The target is a bacterial DUF3795 domain-containing protein.

Target sequence: MKSKKNTACCGIYCPDCIHYKNKYSVYALLLKEHLIEINFDKYAKIKSPFGEQFQKYDEFEEVLNALAGTECNWACRVGGGCSGVPCKIMECCFSNEYEGCWDCPEVEGCDKFDFLAPRCGQMPKNNIRKIQKFGLQHWIEHRDNFYIWQK

Starting minibinder: QRYLRYLSAEELADAADDQKRAEVRRLQKEVIRRGVSGENVRIVERAFRLMDDERYDEAIAILRAA

Folding the sequences together gives this model.
Amino acid sequence: MKSKKNTACCGIYCPDCIHYKNKYSVYALLLKEHLIEINFDKYAKIKSPFGEQFQKYDEFEEVLNALAGTECNWACRVGGGCSGVPCKIMECCFSNEYEGCWDCPEVEGCDKFDFLAPRCGQMPKNNIRKIQKFGLQHWIEHRDNFYIWQK
Amino acid sequence: QRYLRYLSAEELADAADDQKRAEVRRLQKEVIRRGVSGENVRIVERAFRLMDDERYDEAIAILRAA
């Protein structure tokens, strides 16, 4: 059972995360490198009655770069995480020798979770409450959908 | 290593495999940066299928041979 490894300090279950072990960063890099090879940016800059949507190419390229740069190869607990930025929640838990935020008496009012909203909504703290109730080994059997658009 | 202290033996073994997963991804991106030929795309896709089957050493081998 990989429940402990895959449960981040913040209560996110890594296999539920859209970024975890994603393939899209590799596919985005493939597309990006091909578009560079054929100079599609030069084609897109020329205003034309055909392909008017290409006038948005700069915004598209910004999104494509973000997708290509999004790597999450490891669970957060074992050194993974978004884009190489140290996670303040994980640092707090480790400096307090907590197993996770479910050990923190101040978790319900903690603002370190603010960056996870709105996409995750209340899910991280809901998961923490379930971890407190069922234990780290078994809580995943009782988890709800991860993102606010999932039902 | 403090982030490993709560893990079972199975979880520790999976964490050791994480390094191989990261190496596969690094190698895939190296192959892509050499060119987006049909052969290179197929090798990248085959590496993904091997990763899905947890055959990381085989995925590393085909990417290094590319």

Every structure and binding outcome here comes from computer models of the complex, and none is measured.

R21->W is expected to enhance affinity greatly. In the binder's first helix, R21 holds a positive charge close to the target's K5 and K21. Tryptophan keeps the packing on K21 and extends it to target N73, so the gain plausibly combines less repulsion with a broad contact surface. This variant becomes the incumbent, the design to beat.

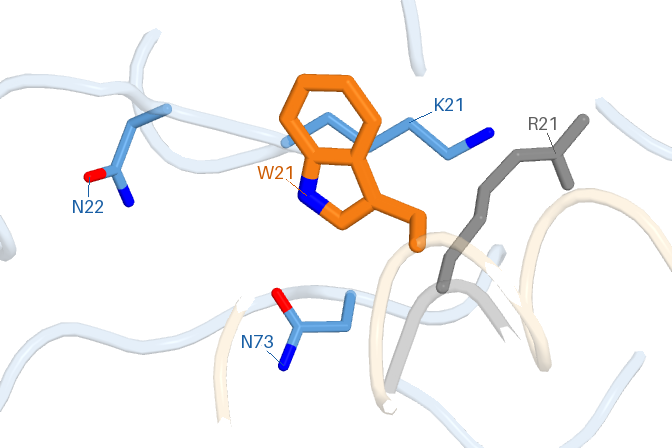
R21->W near target K21 and N73, with the old side chain gray, the new one orange and target residues blue. Each close-up shows one of several predicted models, with close polar atoms joined by dashes; the text follows the consensus of the predictions, so the two can differ.

L4->F + W21->M + R25->Q leaves predicted binding about level, and the incumbent stays. Methionine covers target Y20, K21 and N73, while glutamine preserves hydrogen bonds to target N22 and S25. Both seem adequate substitutes here, and the phenylalanine only grazes target V78.

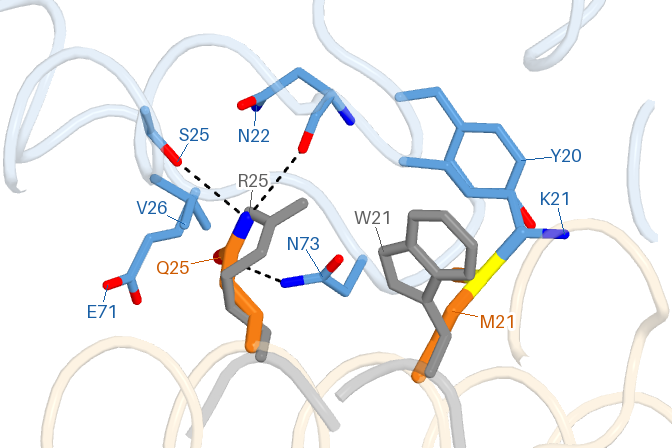
R25->Q + W21->M near target Y20, K21, N22, S25 and N73.

Y3->N + V36->T is a better predicted binder and takes over as incumbent. In the opening loop, asparagine stays against target F94 and trades G79 for M90. In the loop between the helices, threonine retains valine's packing on target E33 and H34 and adds hydrogen bonds to H34 and E37. Its hydroxyl is an appealing explanation, but neither swap is tested alone.

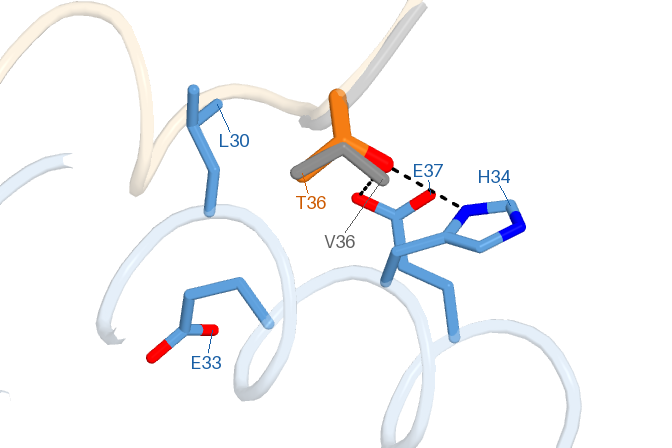
V36->T near target E33, H34 and E37.

A15->V is predicted to be tolerated, without displacing the incumbent. Alanine rests on target V78, whereas the larger valine only brushes V78 and K5, apparently adding little useful packing.

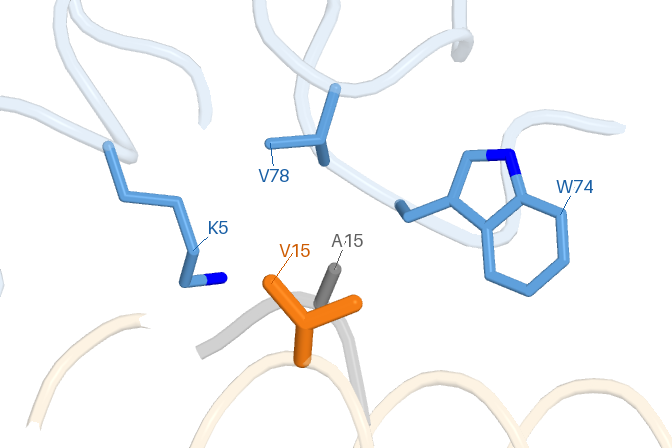
A15->V near target K5 and V78.

E11->V + A15->V makes no appreciable difference to predicted affinity and is set aside. The valines keep the old contacts, position 11 with target K4 and K5 and position 15 with V78. The acid at 11 thus seems dispensable despite the neighboring lysines.

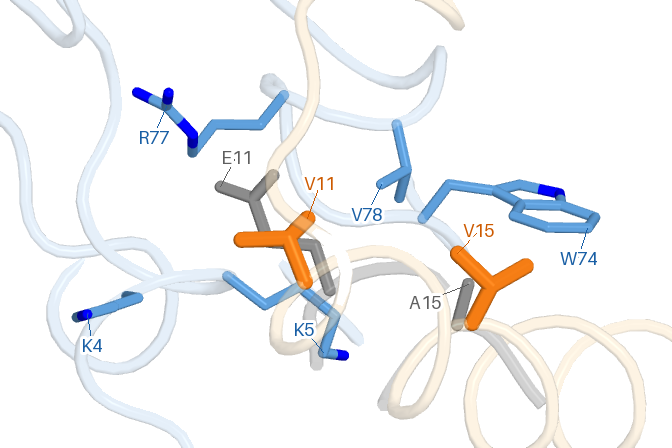
E11->V + A15->V near target K4, K5 and V78.

With E10->Y + R25->N, predicted binding again holds steady, so the incumbent remains. Tyrosine loses the hydrogen bond to the target's M1 backbone. Asparagine gives up arginine's bonds to target N22, S25 and N73, though it still lies against N73. New contacts from binder W21, Q28 and K29 may compensate.

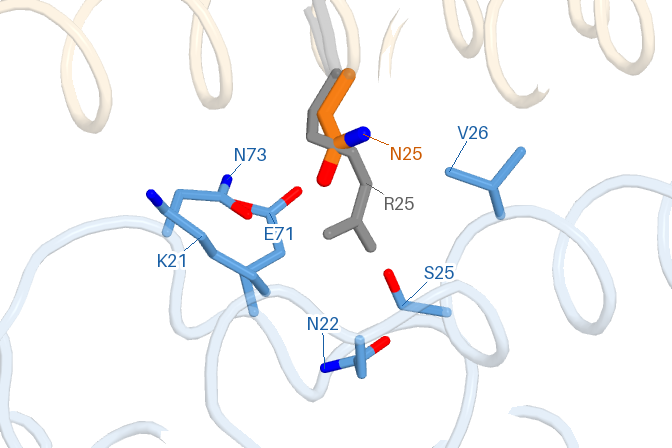
R25->N near target N22, S25 and N73.

E10->P + E11->L + A22->L is predicted to bind more weakly and is dropped. Position 10 loses target M1, position 11 shifts from target K4 and K5 to R77 and V78, and position 22 stays on N73 and W74. Proline may disturb the start of the helix, although the three effects cannot be separated.

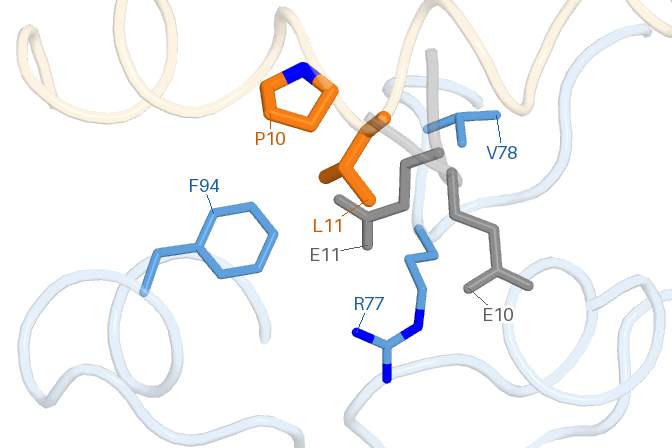
E11->L + E10->P near target R77, V78 and F94, with the old binder laid onto the new pose.

Q19->M + W21->D + T36->H is predicted to be severely damaging, and is discarded. Methionine still meets target W74, and histidine bonds to target H34 and E37 but loses E33. Aspartate touches target K21 without forming a salt bridge. Giving up tryptophan's large surface could be costly, though the contacts alone hardly explain so large a drop.

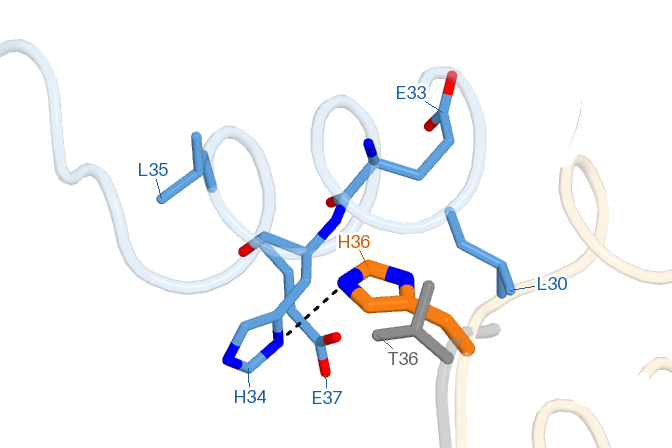
T36->H near target E33, H34 and E37.

L4->M + D14->Q is expected to leave affinity much as it is, and the incumbent stands. Position 4 loses only a marginal touch on target V78. Glutamine rests on target M1, giving up aspartate's backbone hydrogen bond there and its packing on K2 and K5, at little apparent cost.

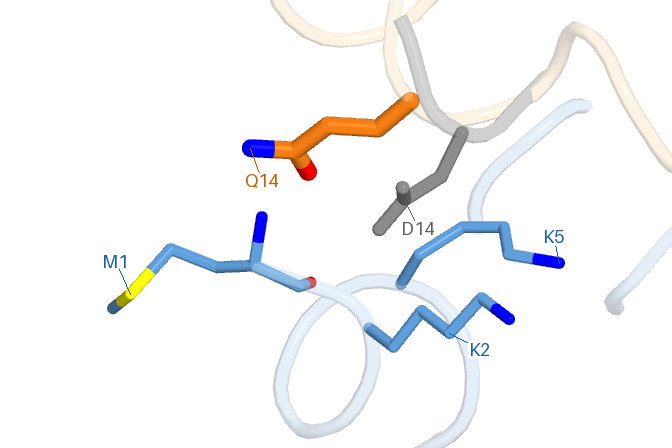
D14->Q near target M1, K2 and K5.

Q1->L + D18->N + T36->N is a much poorer predicted binder and goes no further. Binder D18 forms salt bridges with target K5 and K21, which neutral asparagine cannot replace, and its hydrogen bonds to Y20 and A75 vanish too. Position 36 keeps just a faint contact with target E37, and position 1 leaves W74. Weakening two polar anchors together probably explains the fall.

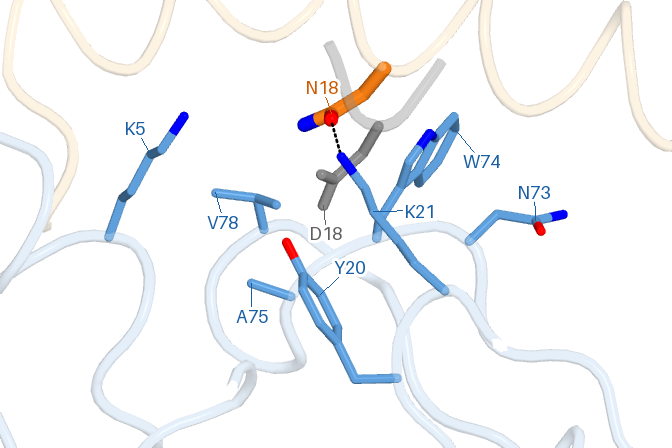
D18->N near target K5, Y20, K21, W74 and A75.

F48->N is predicted to be tolerated but brings no gain, so phenylalanine stays. From the second helix, the ring lies across target K23, V26 and Y27. Asparagine loses V26 but hydrogen-bonds to Y27, suggesting that a polar contact can stand in for some packing.

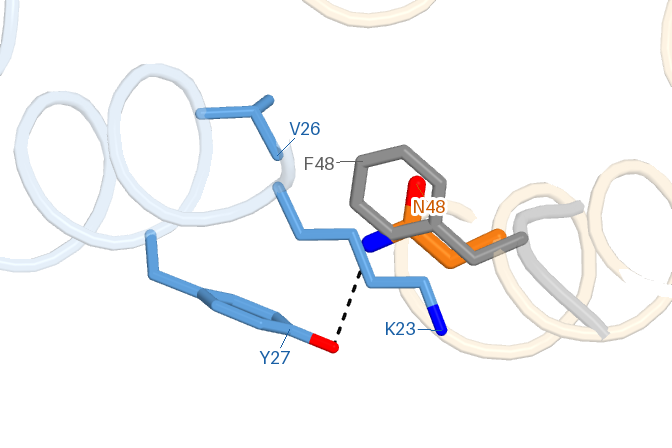
F48->N near target K23, V26 and Y27.

N3->Y + R25->Q + T36->V roughly matches the incumbent in predicted affinity and is not adopted. Valine loses threonine's side-chain hydrogen bonds, while tyrosine gains one to the target's C87 backbone and glutamine keeps those to target S25 and N73. Since this undoes both swaps of an earlier gain, neither N3 nor T36 looks indispensable.

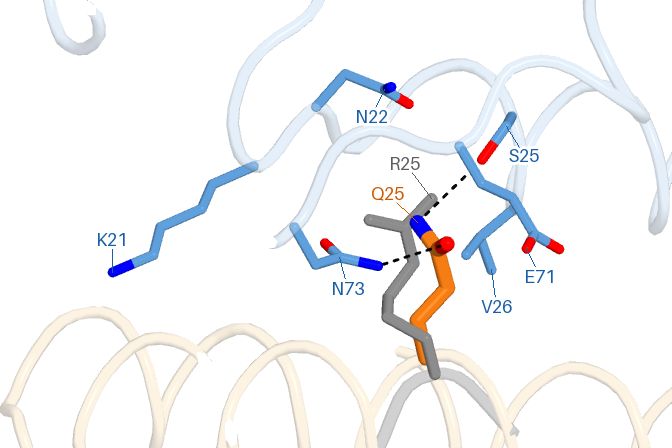
R25->Q near target N22, S25 and N73.

E11->D has essentially no effect on predicted binding and is left behind. The shorter acid still sits against target K4 and K5 and adds a hydrogen bond to the K5 backbone, consistent with a permissive position.

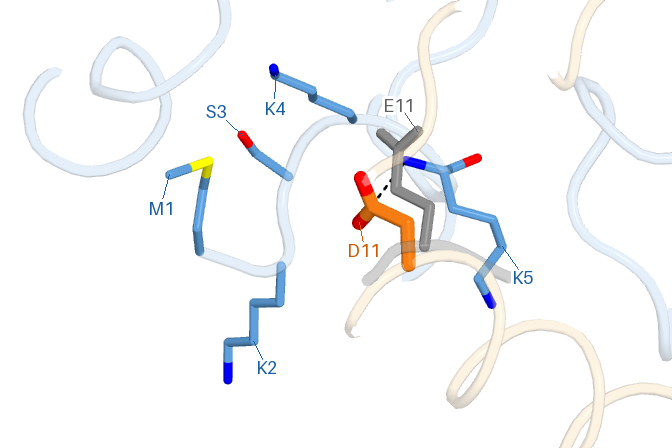
E11->D near target K4 and K5, with the old binder laid onto the new pose.

Q19->E + W21->M + T36->V is expected to reduce affinity and is rejected. Methionine contacts target K21 and N73, and valine loses the hydrogen bonds to target H34 and E37. Both have appeared in neutral variants, so suspicion falls on the new charge against target W74, or on the combination.

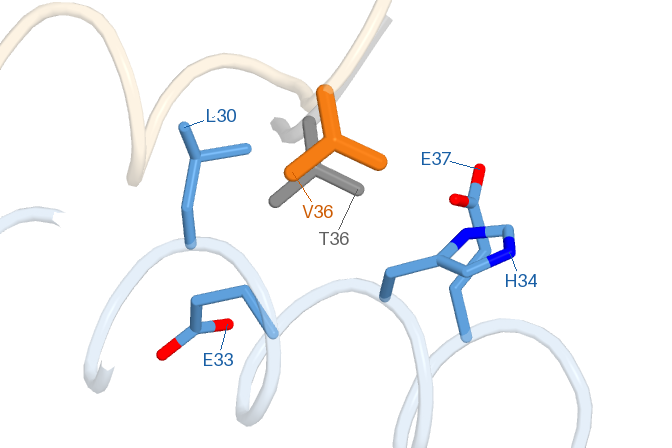
T36->V near target E33, H34 and E37.

For E11->D + A15->H + F48->Y, predicted affinity scarcely moves, and the incumbent holds. Aspartate bonds to the target's K5 backbone, histidine reaches W74 as well as V78, and tyrosine reproduces phenylalanine's contacts. Binder D18 loses its hydrogen bonds to target Y20 and A75, perhaps offsetting any benefit.

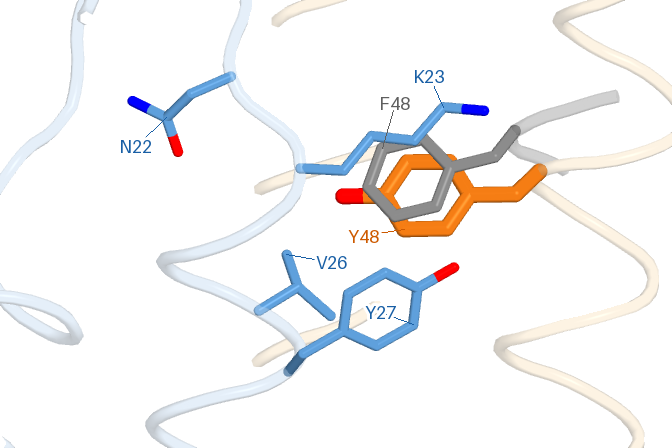
F48->Y near target K23, V26 and Y27.

Q1->I is predicted to be tolerated, with no advantage to carry forward. The binder's first residue loses its contact with target W74, which seems to contribute little.

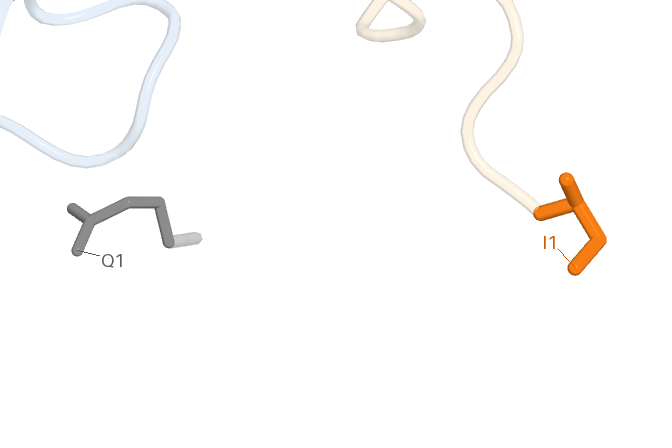
Q1->I, with the old binder laid onto the new pose and no target residue close enough to draw.

D14->V + W21->E + R25->Y is a poorer predicted binder, so the incumbent survives. Valine keeps only target K5, and tyrosine exchanges arginine's hydrogen bonds for one to the target's K21 backbone. Glutamate does form a salt bridge with K21, but charge pairing at an exposed site may be worth less than tryptophan's packing.

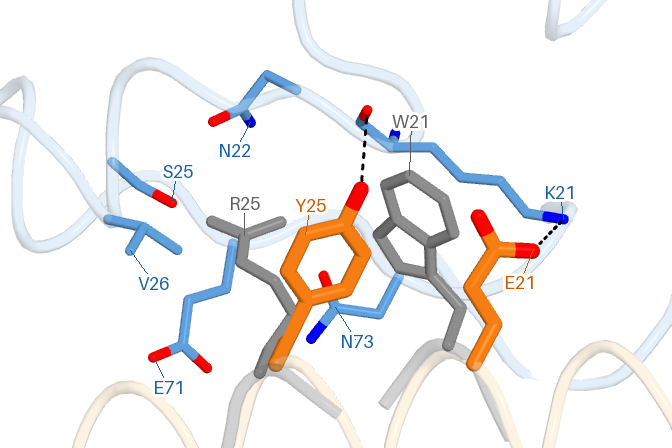
R25->Y + W21->E near target K21, V26 and N73.

Q1->L + D14->E + D52->L is predicted to be damaging and is not kept. Position 1 stays on target W74, while glutamate only skims target M1, K2 and K5. Leucine still touches target K23 but cannot form the salt bridge of D52. That loss is the likeliest cause, as other swaps at 1 and 14 have been tolerated.

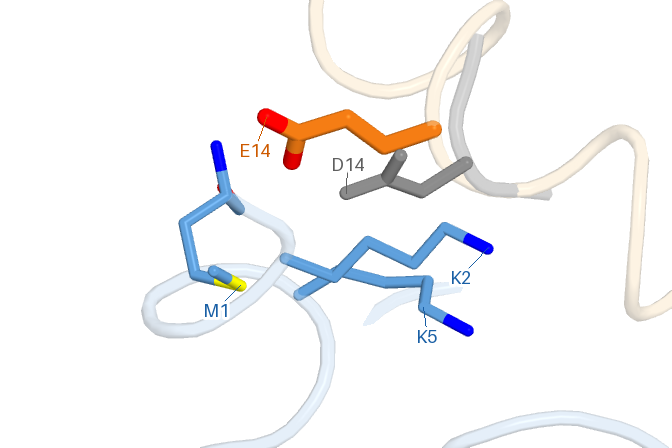
D14->E near target M1, K2 and K5.

A15->V + Q19->F + R25->T is predicted to bind more tightly and becomes the incumbent. Position 15 moves from target V78 to K5, and threonine sheds arginine's hydrogen bonds, only lightly touching target V26, E71 and N73. Phenylalanine replaces glutamine against target W74. Because A15->V alone is neutral, this aromatic pairing is a plausible source of the gain, though no variant isolates it.

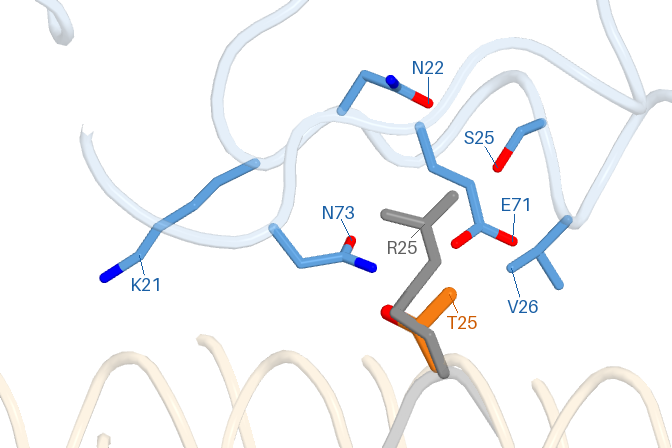
R25->T near target V26, E71 and N73.

That variant is the best overall and a far better predicted binder than the start, carrying Y3->N + A15->V + Q19->F + W at position 21 + R25->T + V36->T.

Final sequence: QRNLRYLSAEELADVADDFKWAEVTRLQKEVIRRGTSGENVRIVERAFRLMDDERYDEAIAILRAA

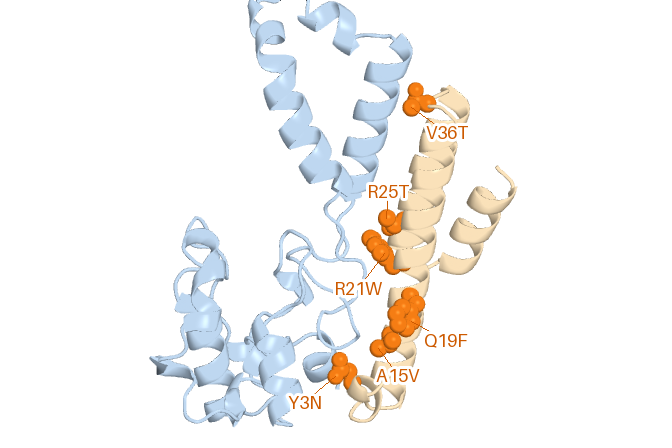
The final complex, with the target pale blue, the binder pale orange and side chains that differ from the start as orange spheres.

The predictions favor a large, uncharged side chain at binder position 21, against target K21 and N73, and tryptophan there has the clearest support. With less certainty, they favor an aromatic at 19 against target W74, and a small hydrogen-bonding residue such as threonine at 36 beside target H34 and E37. They also favor keeping binder D18 paired with target K5 and K21, and binder D52 with target K23. Binder K29 and I32, never varied, complete the modelled interface through a salt bridge to target E71 and packing on target V26, L29 and L30, respectively.

Binder positions 1, 4, 11, 15, 25 and 48 accept some variety. Arginine at 21 is best avoided. So, on the weaker evidence of combined swaps, are acids at 19 or 21, proline at 10, histidine or asparagine at 36, and loss of the negative charge at 18 or 52.